Antibody substitutions at the surface of a Bacillus SH3b domain

The starting design was an antibody Fv, made of heavy-chain (HC) and light-chain (LC) variable domains, set against an SH3b domain-containing protein from the Bacillus cereus group. All structures and binding effects described here were predicted, and none was measured.

Target sequence: MLKRKMSVFVLSFLTLAATFFPSGHAAFADGPGYYTVMSNGEYVNMRSGPSTRYGIMLAYKPGSFLYVDCYKHGAYITGYYGTSNIWNHVYDPNLNTYGYISDTYMYTGSSSPVVPMCHSDR

Starting design: VH: EVQLLESGGGLVQPGGSLRLSCAASGITFSNASVLYWVRQAPGKGLEWIGSIIGRKNTPTYYADSAKGRFTISRDNSKNTLYLQMNSLRAEDTAVYYCARREPPGDKLYNLWGQGTLVTVSS VL: DIQMTQSPSSLSASVGDRVTITCQASESIYGNALAWYQQKPGKAPKLLIYRASTLQSGVPSRFSGSGSGTDFTLTISSLQPEDFATYYCQQFSYLENFAYTFGGGTKVEIK

Structure prediction before any mutation:
């Protein structure tokens, strides 16, 4: 599967705009901002907390942009980008709603967090 | 007091160019802000023209009527949204509004400016 | 892009009448992300209702919104003189293109 920084192979045309590369180029780790949901076509769940034990609030098709402001550690999920316990706290500007999506379903350009850790009150 | 204020409208000949600005005061355009332009031709309805999101890779989206001729940009350091209009036609005559969506906790959901008139005429 | 079809395009009504305006979307509106606006001549549109049914602060309670999926309704329970205006719906359904399209408008005129 593609790494988050994505391979050198240019793939910007279809549905995905970015060209890629890993290895300490945290150039994509810009902090809070809009990032893309990614999957193999399935809808990706936004949950009320950083685990599958929390209820599903909303579901997003691949290509959706959501605002990411912070992350938490939670349940390990195996998803589009591999296996991780990183969960992004995300905002839907159209519905004015926050929730959590596993980082394994988000294109951020890095397998490491690209945003600060959430404060304990989230 | 929170406001969006459009400026830069006026009379321009067909084929000409014009740049509109939308300045925010009382608030700051944040990276979570989705900004967009709407126009209204005399006696006609409201038409969405295009949207801009985020800061990284500053994605922009356009209505078919604007693609290829109009460019949306933003400068968060100047708290300003822009619309560059090229190859103007008579049917581009309209009042142009800027608008903003904002995260939860902001009571100014769907904030609009007052509009600026663009007249395209020989 | 989602096409919004608004009806009627115009109507005539008297003070005190109940007025109903509808919008139909060409595909389902996710999460009921739909707003209603009032616009008077020479002025910017004023937000009345967001998320289909939530009344904006400062808007009189005679305005209400309802609906889900593809069919949405704005109701004015007892029309007042200041309510003669044009009304628009706007959708915010998808997050891949942010194409925030409008209905064609409904002009409410004095009978």
């Amino acid at each position: 599967m593609l790494k988050r920084k994505m391979s050198v192979f240019v793939l910007s045309f279809l549905t995905l705009a970015a060209t890629f590369f890993p290895s300490g180029h945290a150039a994509f780790a810009d902090g809070p901002g809009y990032y893309t949901v990614m999957s193999n076509g399935e809808y990706v769940n936004m949950r009320s907390g950083p685990s599958t034990r929390y209820g599903i609030m909303l579901a997003y098709k691949p290509g959706s942009f959501l605002y990411v402001d912070c992350y938490k550690h939670g349940a390990y999920i195996t998803g589009y980008y591999g296996t991780s316990n990183i969960w992004n706290h995300v905002y839907d500007p159209n519905l004015n709603t926050y929730g959590y999506i596993s980082d394994t379903y988000m294109y951020t350009g890095s397998s490491s967090p690209v945003v600060p850790m959430c404060h304990s009150d989230r | 007091e929170v406001q969006l204020l459009e400026s830069g409208g006026g009379l321009v000949q067909p084929g000409g160019s014009l740049r509109l600005s939308c300045a925010a005061s009382g608030i700051t355009f944040s990276n979570a802000s989705v900004l967009y332009w709407v126009r209204q031709a005399p006696g006609k309805g409201l038409e969405w023209i295009g949207s801009i999101i985020g800061r990284k890779n500053t994605p922009t989206y356009y209505a078919d009527s604007a693609k290829g001729r109009f460019t949306i940009s933003r400068d968060n350091s100047k708290n300003t949204l822009y619309l560059q209009m090229n190859s103007l036609r008579a049917e581009d005559t309209a009042v142009y509004y800027c608008a903003r969506r904002e995260p939860p906790g902001d009571k100014l959901y769907n904030l609009w400016g007052q509009g600026t008139l663009v007249t395209v005429s020989s | 892009d989602i096409q919004m079809t608004q009806s009627p395009s115009s109507l005539s009504a008297s003070v005190g009448d109940r007025v109903t305006i509808t919008c139909q979307a060409s595909e389902s509106i996710y999460g009921n992300a739909l707003a209603w606006y009032q616009q008077k001549p020479g002025k910017a549109p004023k937000l009345l209702i967001y998320r289909a049914s939530t009344l904006q602060s400062g808007v009189p309670s005679r305005f209400s919104g309802s609906g889900s999926g593809t069919d949405f309704t704005l109701t004015i329970s007892s029309l007042q003189p200041e309510d003669f205006a044009t009304y628009y719906c706007q959708q915010f359904s998808y997050l891949e293109n942010f194409a925030y399209t409008f209905g064609g408008g409904t002009k409410v005129e004095i009978k």

Numbering runs sequentially along each chain, and residues without an HC or LC label belong to the target. The Fv closed around the target's Pro93–Asn96 segment. HC Arg101 hydrogen-bonded to the backbone of Pro93 and Asn94, LC Phe92 and LC Tyr100 met Asn94, and LC Arg51 lay against Leu95. Alongside, the HC loops covered a patch of aromatic side chains: Tyr34, Phe65, Tyr67 and Tyr91. LC Glu96 formed a salt bridge with Lys61.

1. Changing HC proline 103 to leucine and LC leucine 95 to glutamine gave a design that came out behind the start in the prediction. HC Pro103 had rested on Tyr91, while LC Leu95 had contacted Tyr60, Ser64, Pro93 and Asn94. The variant could not be placed reliably. Loosening a proline-stiffened loop or making a hydrophobic contact polar might each have hurt, but their effects could not be separated.

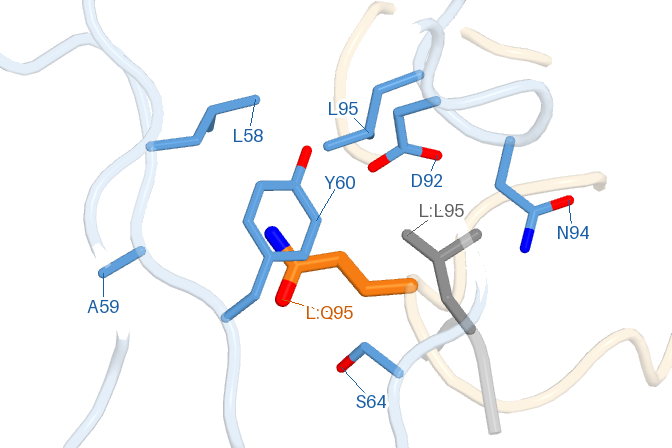
LC leucine 95 to glutamine, near Tyr60, Ser64 and Asn94, with the old side chain gray, the new one orange and target residues blue. Dashes in these pictures mark polar contacts in a single prediction; only those that persist from model to model count as bonds in the text.

2. With HC tyrosine 109 changed to leucine, the design scored level with the start in silico. Leucine lay against Asn96 as tyrosine had, and HC Arg101 gained packing on Asn94. An aliphatic side chain apparently served as well as the ring in this setting. The starting design was retained.

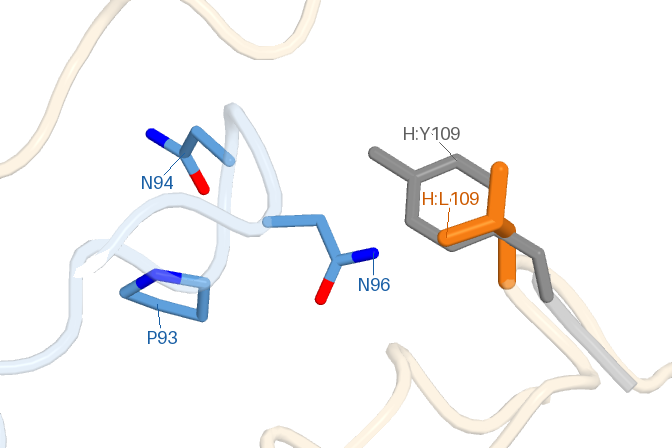
HC tyrosine 109 to leucine, with Pro93, Asn94 and Asn96.

3. HC tyrosine 109 to glutamate, together with LC leucine 95 to valine, was far less likely to bind, by the model. The pair put a charge where a ring had met Asn96 and shortened the side chain beside Tyr60 and Ser64. No dependable binding arrangement emerged, so neither substitution could be singled out, and the start remained the best design so far.

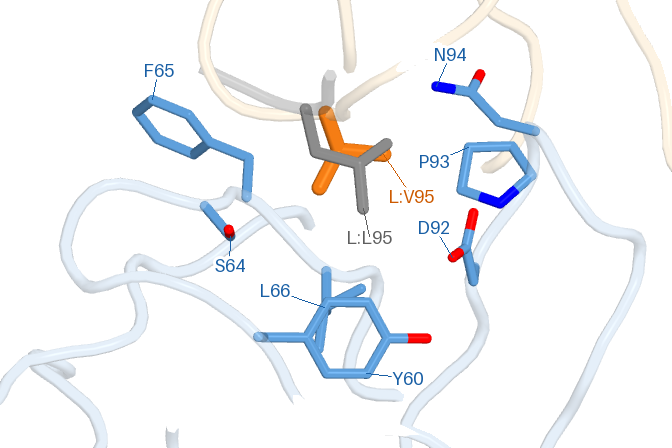
LC leucine 95 to valine, with Tyr60, Ser64, Phe65 and Asn94.

4. Substituting HC lysine 56 to tyrosine left the prediction essentially unchanged. The lysine had hydrogen-bonded to the backbone of Ala27, whereas the tyrosine only grazed Ala29. That bond at the edge of the interface seemed to be worth little, and the substitution was not kept.

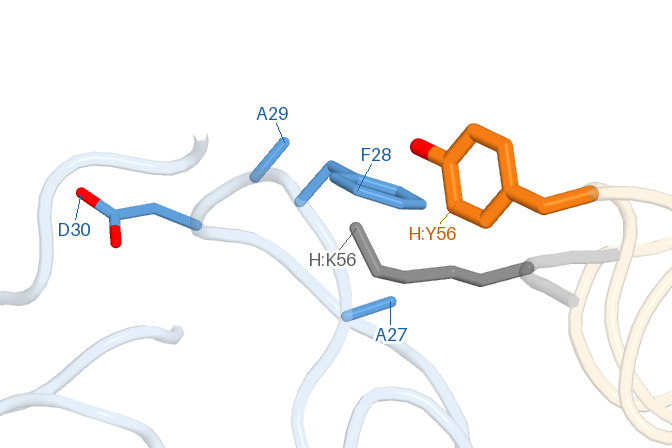
HC lysine 56 to tyrosine, beside Ala27, Phe28, Ala29 and Asp30.

5. LC glycine 31 to asparagine outperformed the start in silico. Glycine, which has no side chain, had only brushed Leu95. Asparagine settled against Leu58 and Leu95 and hydrogen-bonded to the backbone of Ala59, while neighboring LC Tyr30 moved from those leucines onto Tyr43 and Ala59. HC Tyr109 also gained a bond to the Pro93 backbone. A small amide probably suited this spot because it could both fill space and pair with the exposed edge of a strand. This became the best design so far.

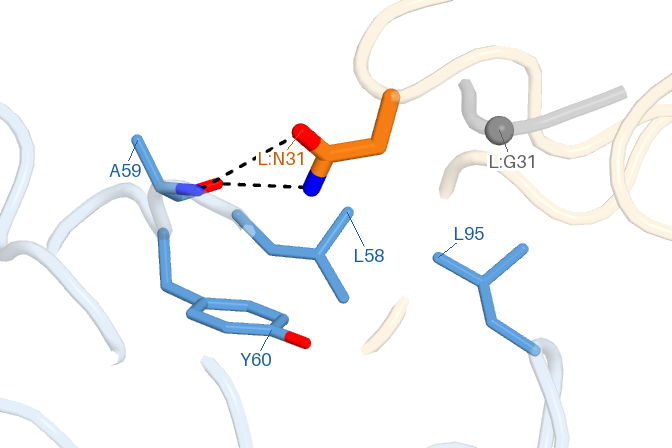
LC glycine 31 to asparagine, with Leu58, Ala59, Tyr60 and Leu95.

6. The design with LC phenylalanine 98 to tryptophan roughly tied with the best design so far in the prediction. The larger ring kept Phe65 and Pro93 and reached Tyr34, and LC Tyr94 picked up Tyr60 and Asp92. However, LC Phe92 and LC Leu95 lost backbone hydrogen bonds to Asn94 and Phe65, respectively. Gains and losses may have cancelled, and phenylalanine stayed.

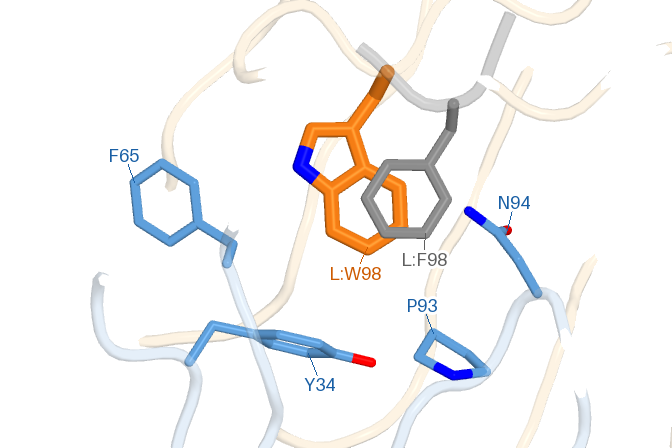
LC phenylalanine 98 to tryptophan, with Tyr34, Phe65, Pro93 and Asn94.

7. Shortening LC tyrosine 30 to threonine made no appreciable difference in silico. The ring had lain on Tyr43 and Ala59, and threonine held no lasting contact with the target. That packing therefore appeared dispensable at this stage, though removing it brought no advantage, and tyrosine was retained.

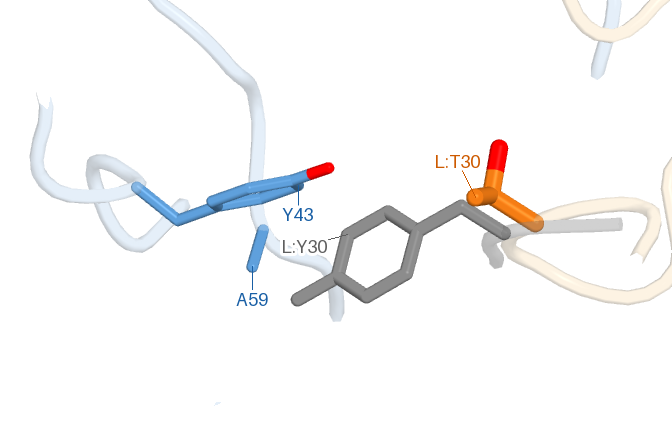
LC tyrosine 30 to threonine, with Tyr43 and Ala59.

8. HC arginine 101 to tyrosine, paired with LC arginine 51 to tryptophan, scored far below the best design so far in the prediction. HC Arg101 had been only lightly touching Pro93 and Asn94, but LC Arg51 had packed against Leu95 and hydrogen-bonded to its backbone and to Thr97. The variant's position on the target was too uncertain to interpret. Bulky rings may have fitted this segment less well than flexible hydrogen-bond donors, although neither was tested alone.

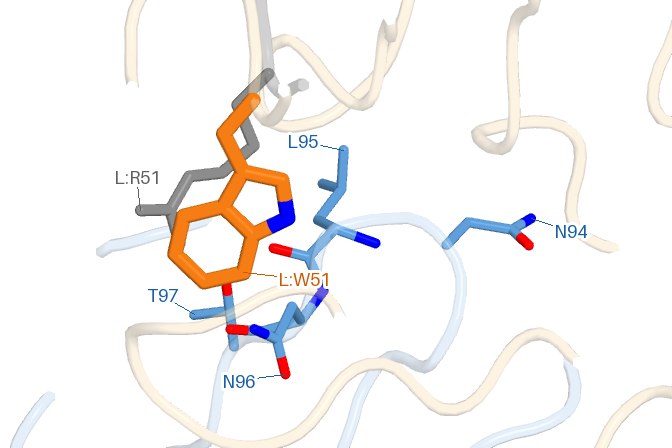
LC arginine 51 to tryptophan, laid onto the earlier design's pose, with Asn94, Leu95, Asn96 and Thr97.

9. When HC alanine 32 was changed to proline, the design underperformed heavily in silico. Proline preserved the backbone bond to Tyr34 and the contact with Tyr67, and added Tyr91, so the local contacts did not explain the drop. Farther away, HC Tyr109 lost its bond to Pro93 and LC Glu96 its salt bridge with Lys61. Proline's constrained backbone may have shifted how the Fv sat. Alanine stayed.

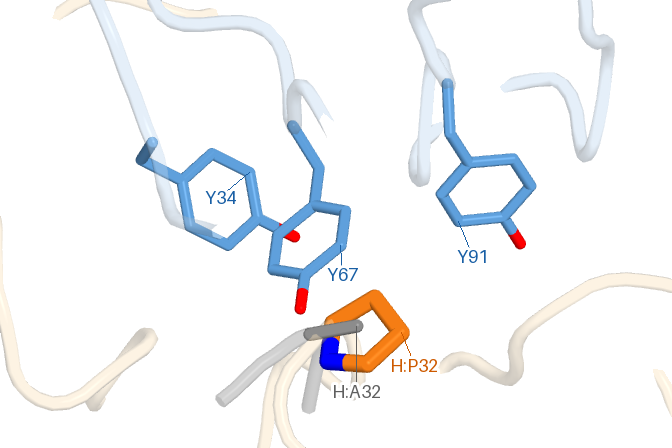
HC alanine 32 to proline, with Tyr34, Tyr67 and Tyr91.

10. LC leucine 95 to valine, this time alone, came out ahead in the prediction. Leucine had contacted Tyr60, Ser64, Asp92 and Asn94 and made a backbone bond with Phe65, while valine touched just Lys61. Adjacent LC Tyr94 gained packing on Tyr60 and a hydrogen bond to Asp92, and HC Pro59 returned to Phe65. The smaller side chain plausibly made room for its aromatic neighbor, an exchange that seemed to outweigh losing the Lys61 salt bridge. Valine was carried forward with LC Asn31.

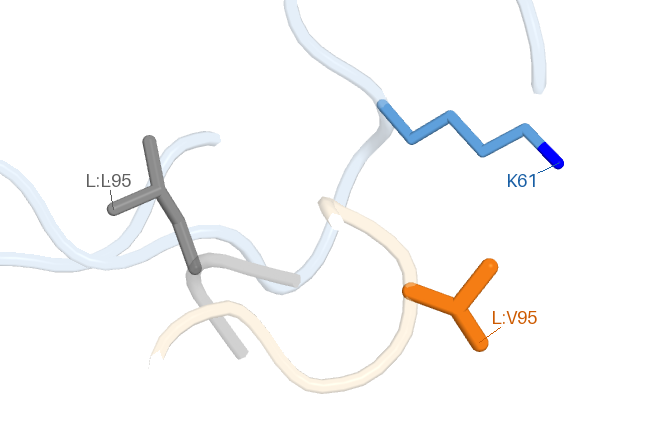
LC leucine 95 to valine, with the old binder laid onto the new pose and Lys61 drawn.

11. By the model, LC tyrosine 94 to asparagine was much less likely to bind than the best design so far. Tyrosine had packed against Tyr60, Asp92 and Leu95 while hydrogen-bonding to Asp92, but asparagine scarcely reached Asn94. LC Tyr50 also lost its hold on Leu95 and its bond to Asn96. The site appeared to need tyrosine's combination of a broad ring and a polar tip, which a short amide could not supply. Tyrosine was kept.

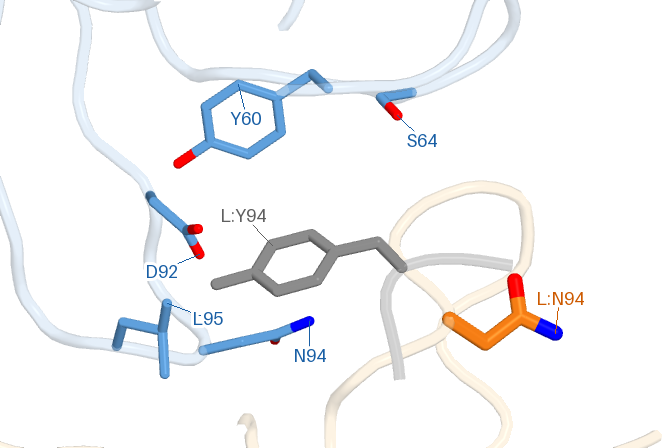
LC tyrosine 94 to asparagine, with Tyr60, Ser64, Asp92, Asn94 and Leu95.

12. Combining HC isoleucine 53 to phenylalanine with LC arginine 51 to valine put the design behind in the prediction. Phenylalanine met Tyr34 and Phe65 just as isoleucine had. Valine still touched Leu95 but could not make arginine's hydrogen bonds to the Leu95 backbone and Thr97, and LC Tyr50 slipped off Leu95. The missing bonds offered a likely explanation, but a cost from the larger HC side chain could not be excluded. Neither substitution was kept.

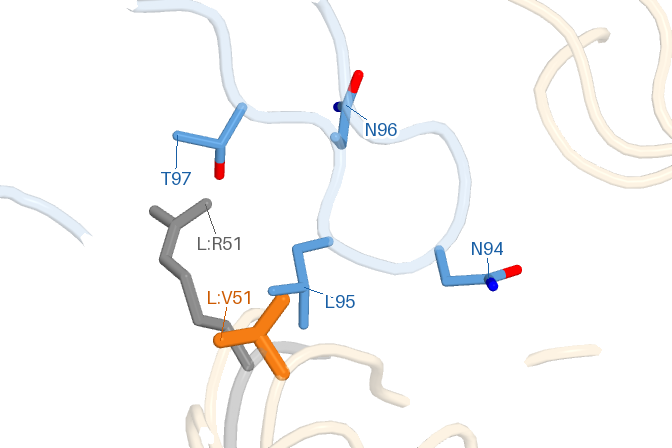
LC arginine 51 to valine, with Asn94, Leu95, Asn96 and Thr97.

13. LC tyrosine 50 to tryptophan, a framework substitution, scored below the best design so far in silico. Tyrosine had covered Leu95 and Asn96 and hydrogen-bonded to the latter, whereas tryptophan kept only Leu95. LC Tyr94 also lost its Tyr60 packing and Asp92 bond. The bulkier ring, lacking a hydroxyl, probably matched this partly polar surface less well, and tyrosine remained.

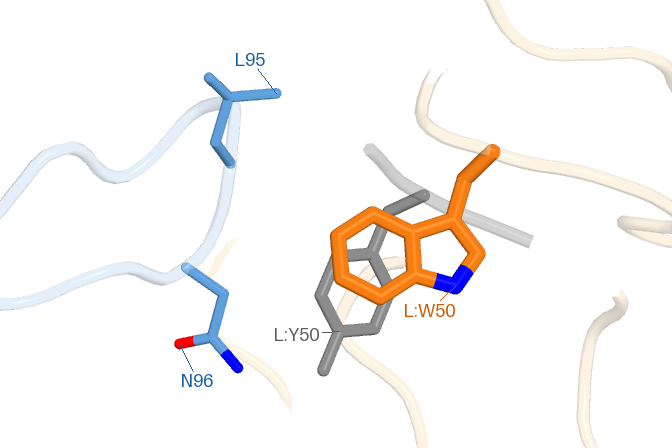
LC tyrosine 50 to tryptophan, with Leu95 and Asn96.

14. The design carrying HC glycine 54 to leucine and HC asparagine 57 to threonine fell far behind in the prediction. Leucine made a backbone bond with Tyr34, which glycine had merely skimmed, and HC position 57 had no stable contact before or after. HC Arg55 replaced HC Pro59 against Phe65. These contacts did not account for so large a loss. The loop may have needed glycine's flexibility, but the pair could not establish that, and both were dropped.

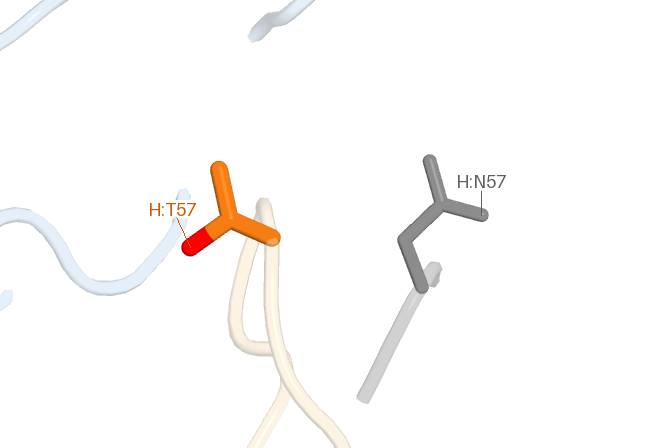
HC asparagine 57 to threonine, with the old binder laid onto the new pose and no target residue close enough to draw.

15. Changing LC asparagine 31 to phenylalanine made binding less likely, by the model. The ring spread across Leu58, Ala59, Tyr60 and Leu95 but gave up the hydrogen bond to the Ala59 backbone. Since asparagine had now surpassed both glycine and phenylalanine, its polar group seemed more valuable than extra hydrophobic coverage, and it stayed.

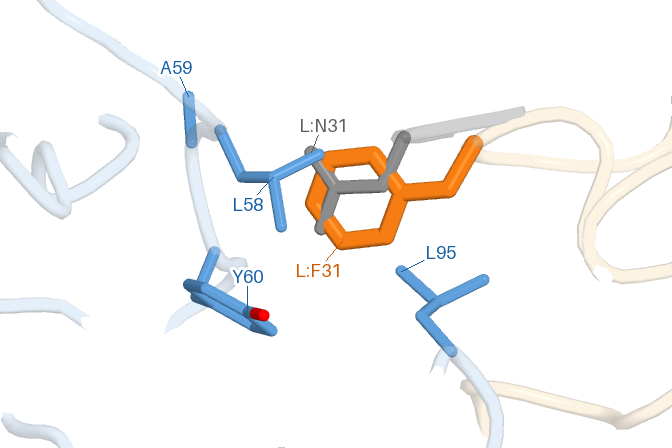
LC asparagine 31 to phenylalanine, with Leu58, Ala59, Tyr60 and Leu95.

16. HC asparagine 57 to arginine, with LC tyrosine 100 to serine, outperformed the best design so far in silico. Neither new side chain held a persistent target contact, although LC Tyr100 had packed on and hydrogen-bonded to Asn94. LC Ala33 now met Asn94, HC Arg101 bonded to the Pro93 backbone, and HC Val34 reached Tyr34, while LC Arg51 lost its Leu95 backbone bond. Removing the ring may have let the target settle differently, but credit could not be divided between the substitutions. Both were carried forward.

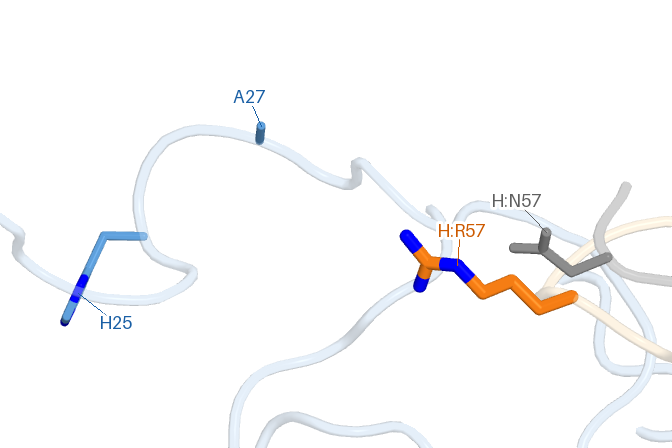
HC asparagine 57 to arginine, with His25 and Ala27.

17. HC tyrosine 109 to glutamate, now on its own, came out behind in the prediction. Tyrosine had packed against Pro93 and Asn96 and hydrogen-bonded to the backbone of Pro93 and Asn94. Glutamate lost contact altogether, and LC Tyr30 lost its bonds to the Ala59 and Tyr60 backbone. Given the earlier tolerance of leucine, the position probably needed uncharged bulk. Tyrosine was retained.

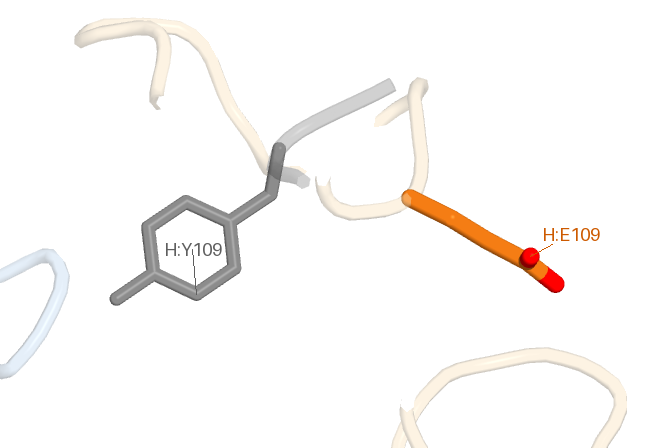
HC tyrosine 109 to glutamate, with the old binder laid onto the new pose and no target residue near enough to draw.

The best design overall was design 16, carrying HC Arg57, LC Asn31, LC Val95 and LC Ser100. It scored far above the start in the prediction, and its interface was modelled with confidence.

Final design: VH: EVQLLESGGGLVQPGGSLRLSCAASGITFSNASVLYWVRQAPGKGLEWIGSIIGRKRTPTYYADSAKGRFTISRDNSKNTLYLQMNSLRAEDTAVYYCARREPPGDKLYNLWGQGTLVTVSS VL: DIQMTQSPSSLSASVGDRVTITCQASESIYNNALAWYQQKPGKAPKLLIYRASTLQSGVPSRFSGSGSGTDFTLTISSLQPEDFATYYCQQFSYVENFASTFGGGTKVEIK

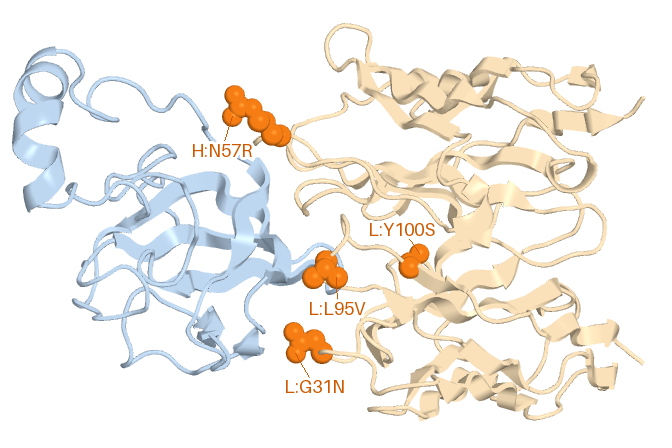
The whole final complex, with the target pale blue, the binder pale orange and side chains that differ from the start as orange spheres.

For this target, the predictions favored surrounding the Pro93–Asn96 segment with side chains that could both pack and hydrogen-bond. The clearest preferences were tyrosine at LC 94, against Tyr60 and Asp92; tyrosine at LC 50, over Leu95 and Asn96; and a bulky, uncharged residue at HC 109. HC Arg101 and LC Arg51 supplied further bonds, though each was only replaced as part of a pair. At the Ala59 backbone, the model preferred a small amide at LC 31. Beside LC Tyr94, it preferred a compact valine at LC 95, and it accepted serine at LC 100 alongside HC Arg57.

On the aromatic patch, HC Ala32, HC Ile53, HC Pro103 and LC Phe98 provided hydrophobic cover, with no predicted gain from enlarging LC 98. The predictions argued against proline at HC 32, glutamate at HC 109, a short amide at LC 94, and trading a hydrogen bond for a larger ring at LC 31 or LC 50.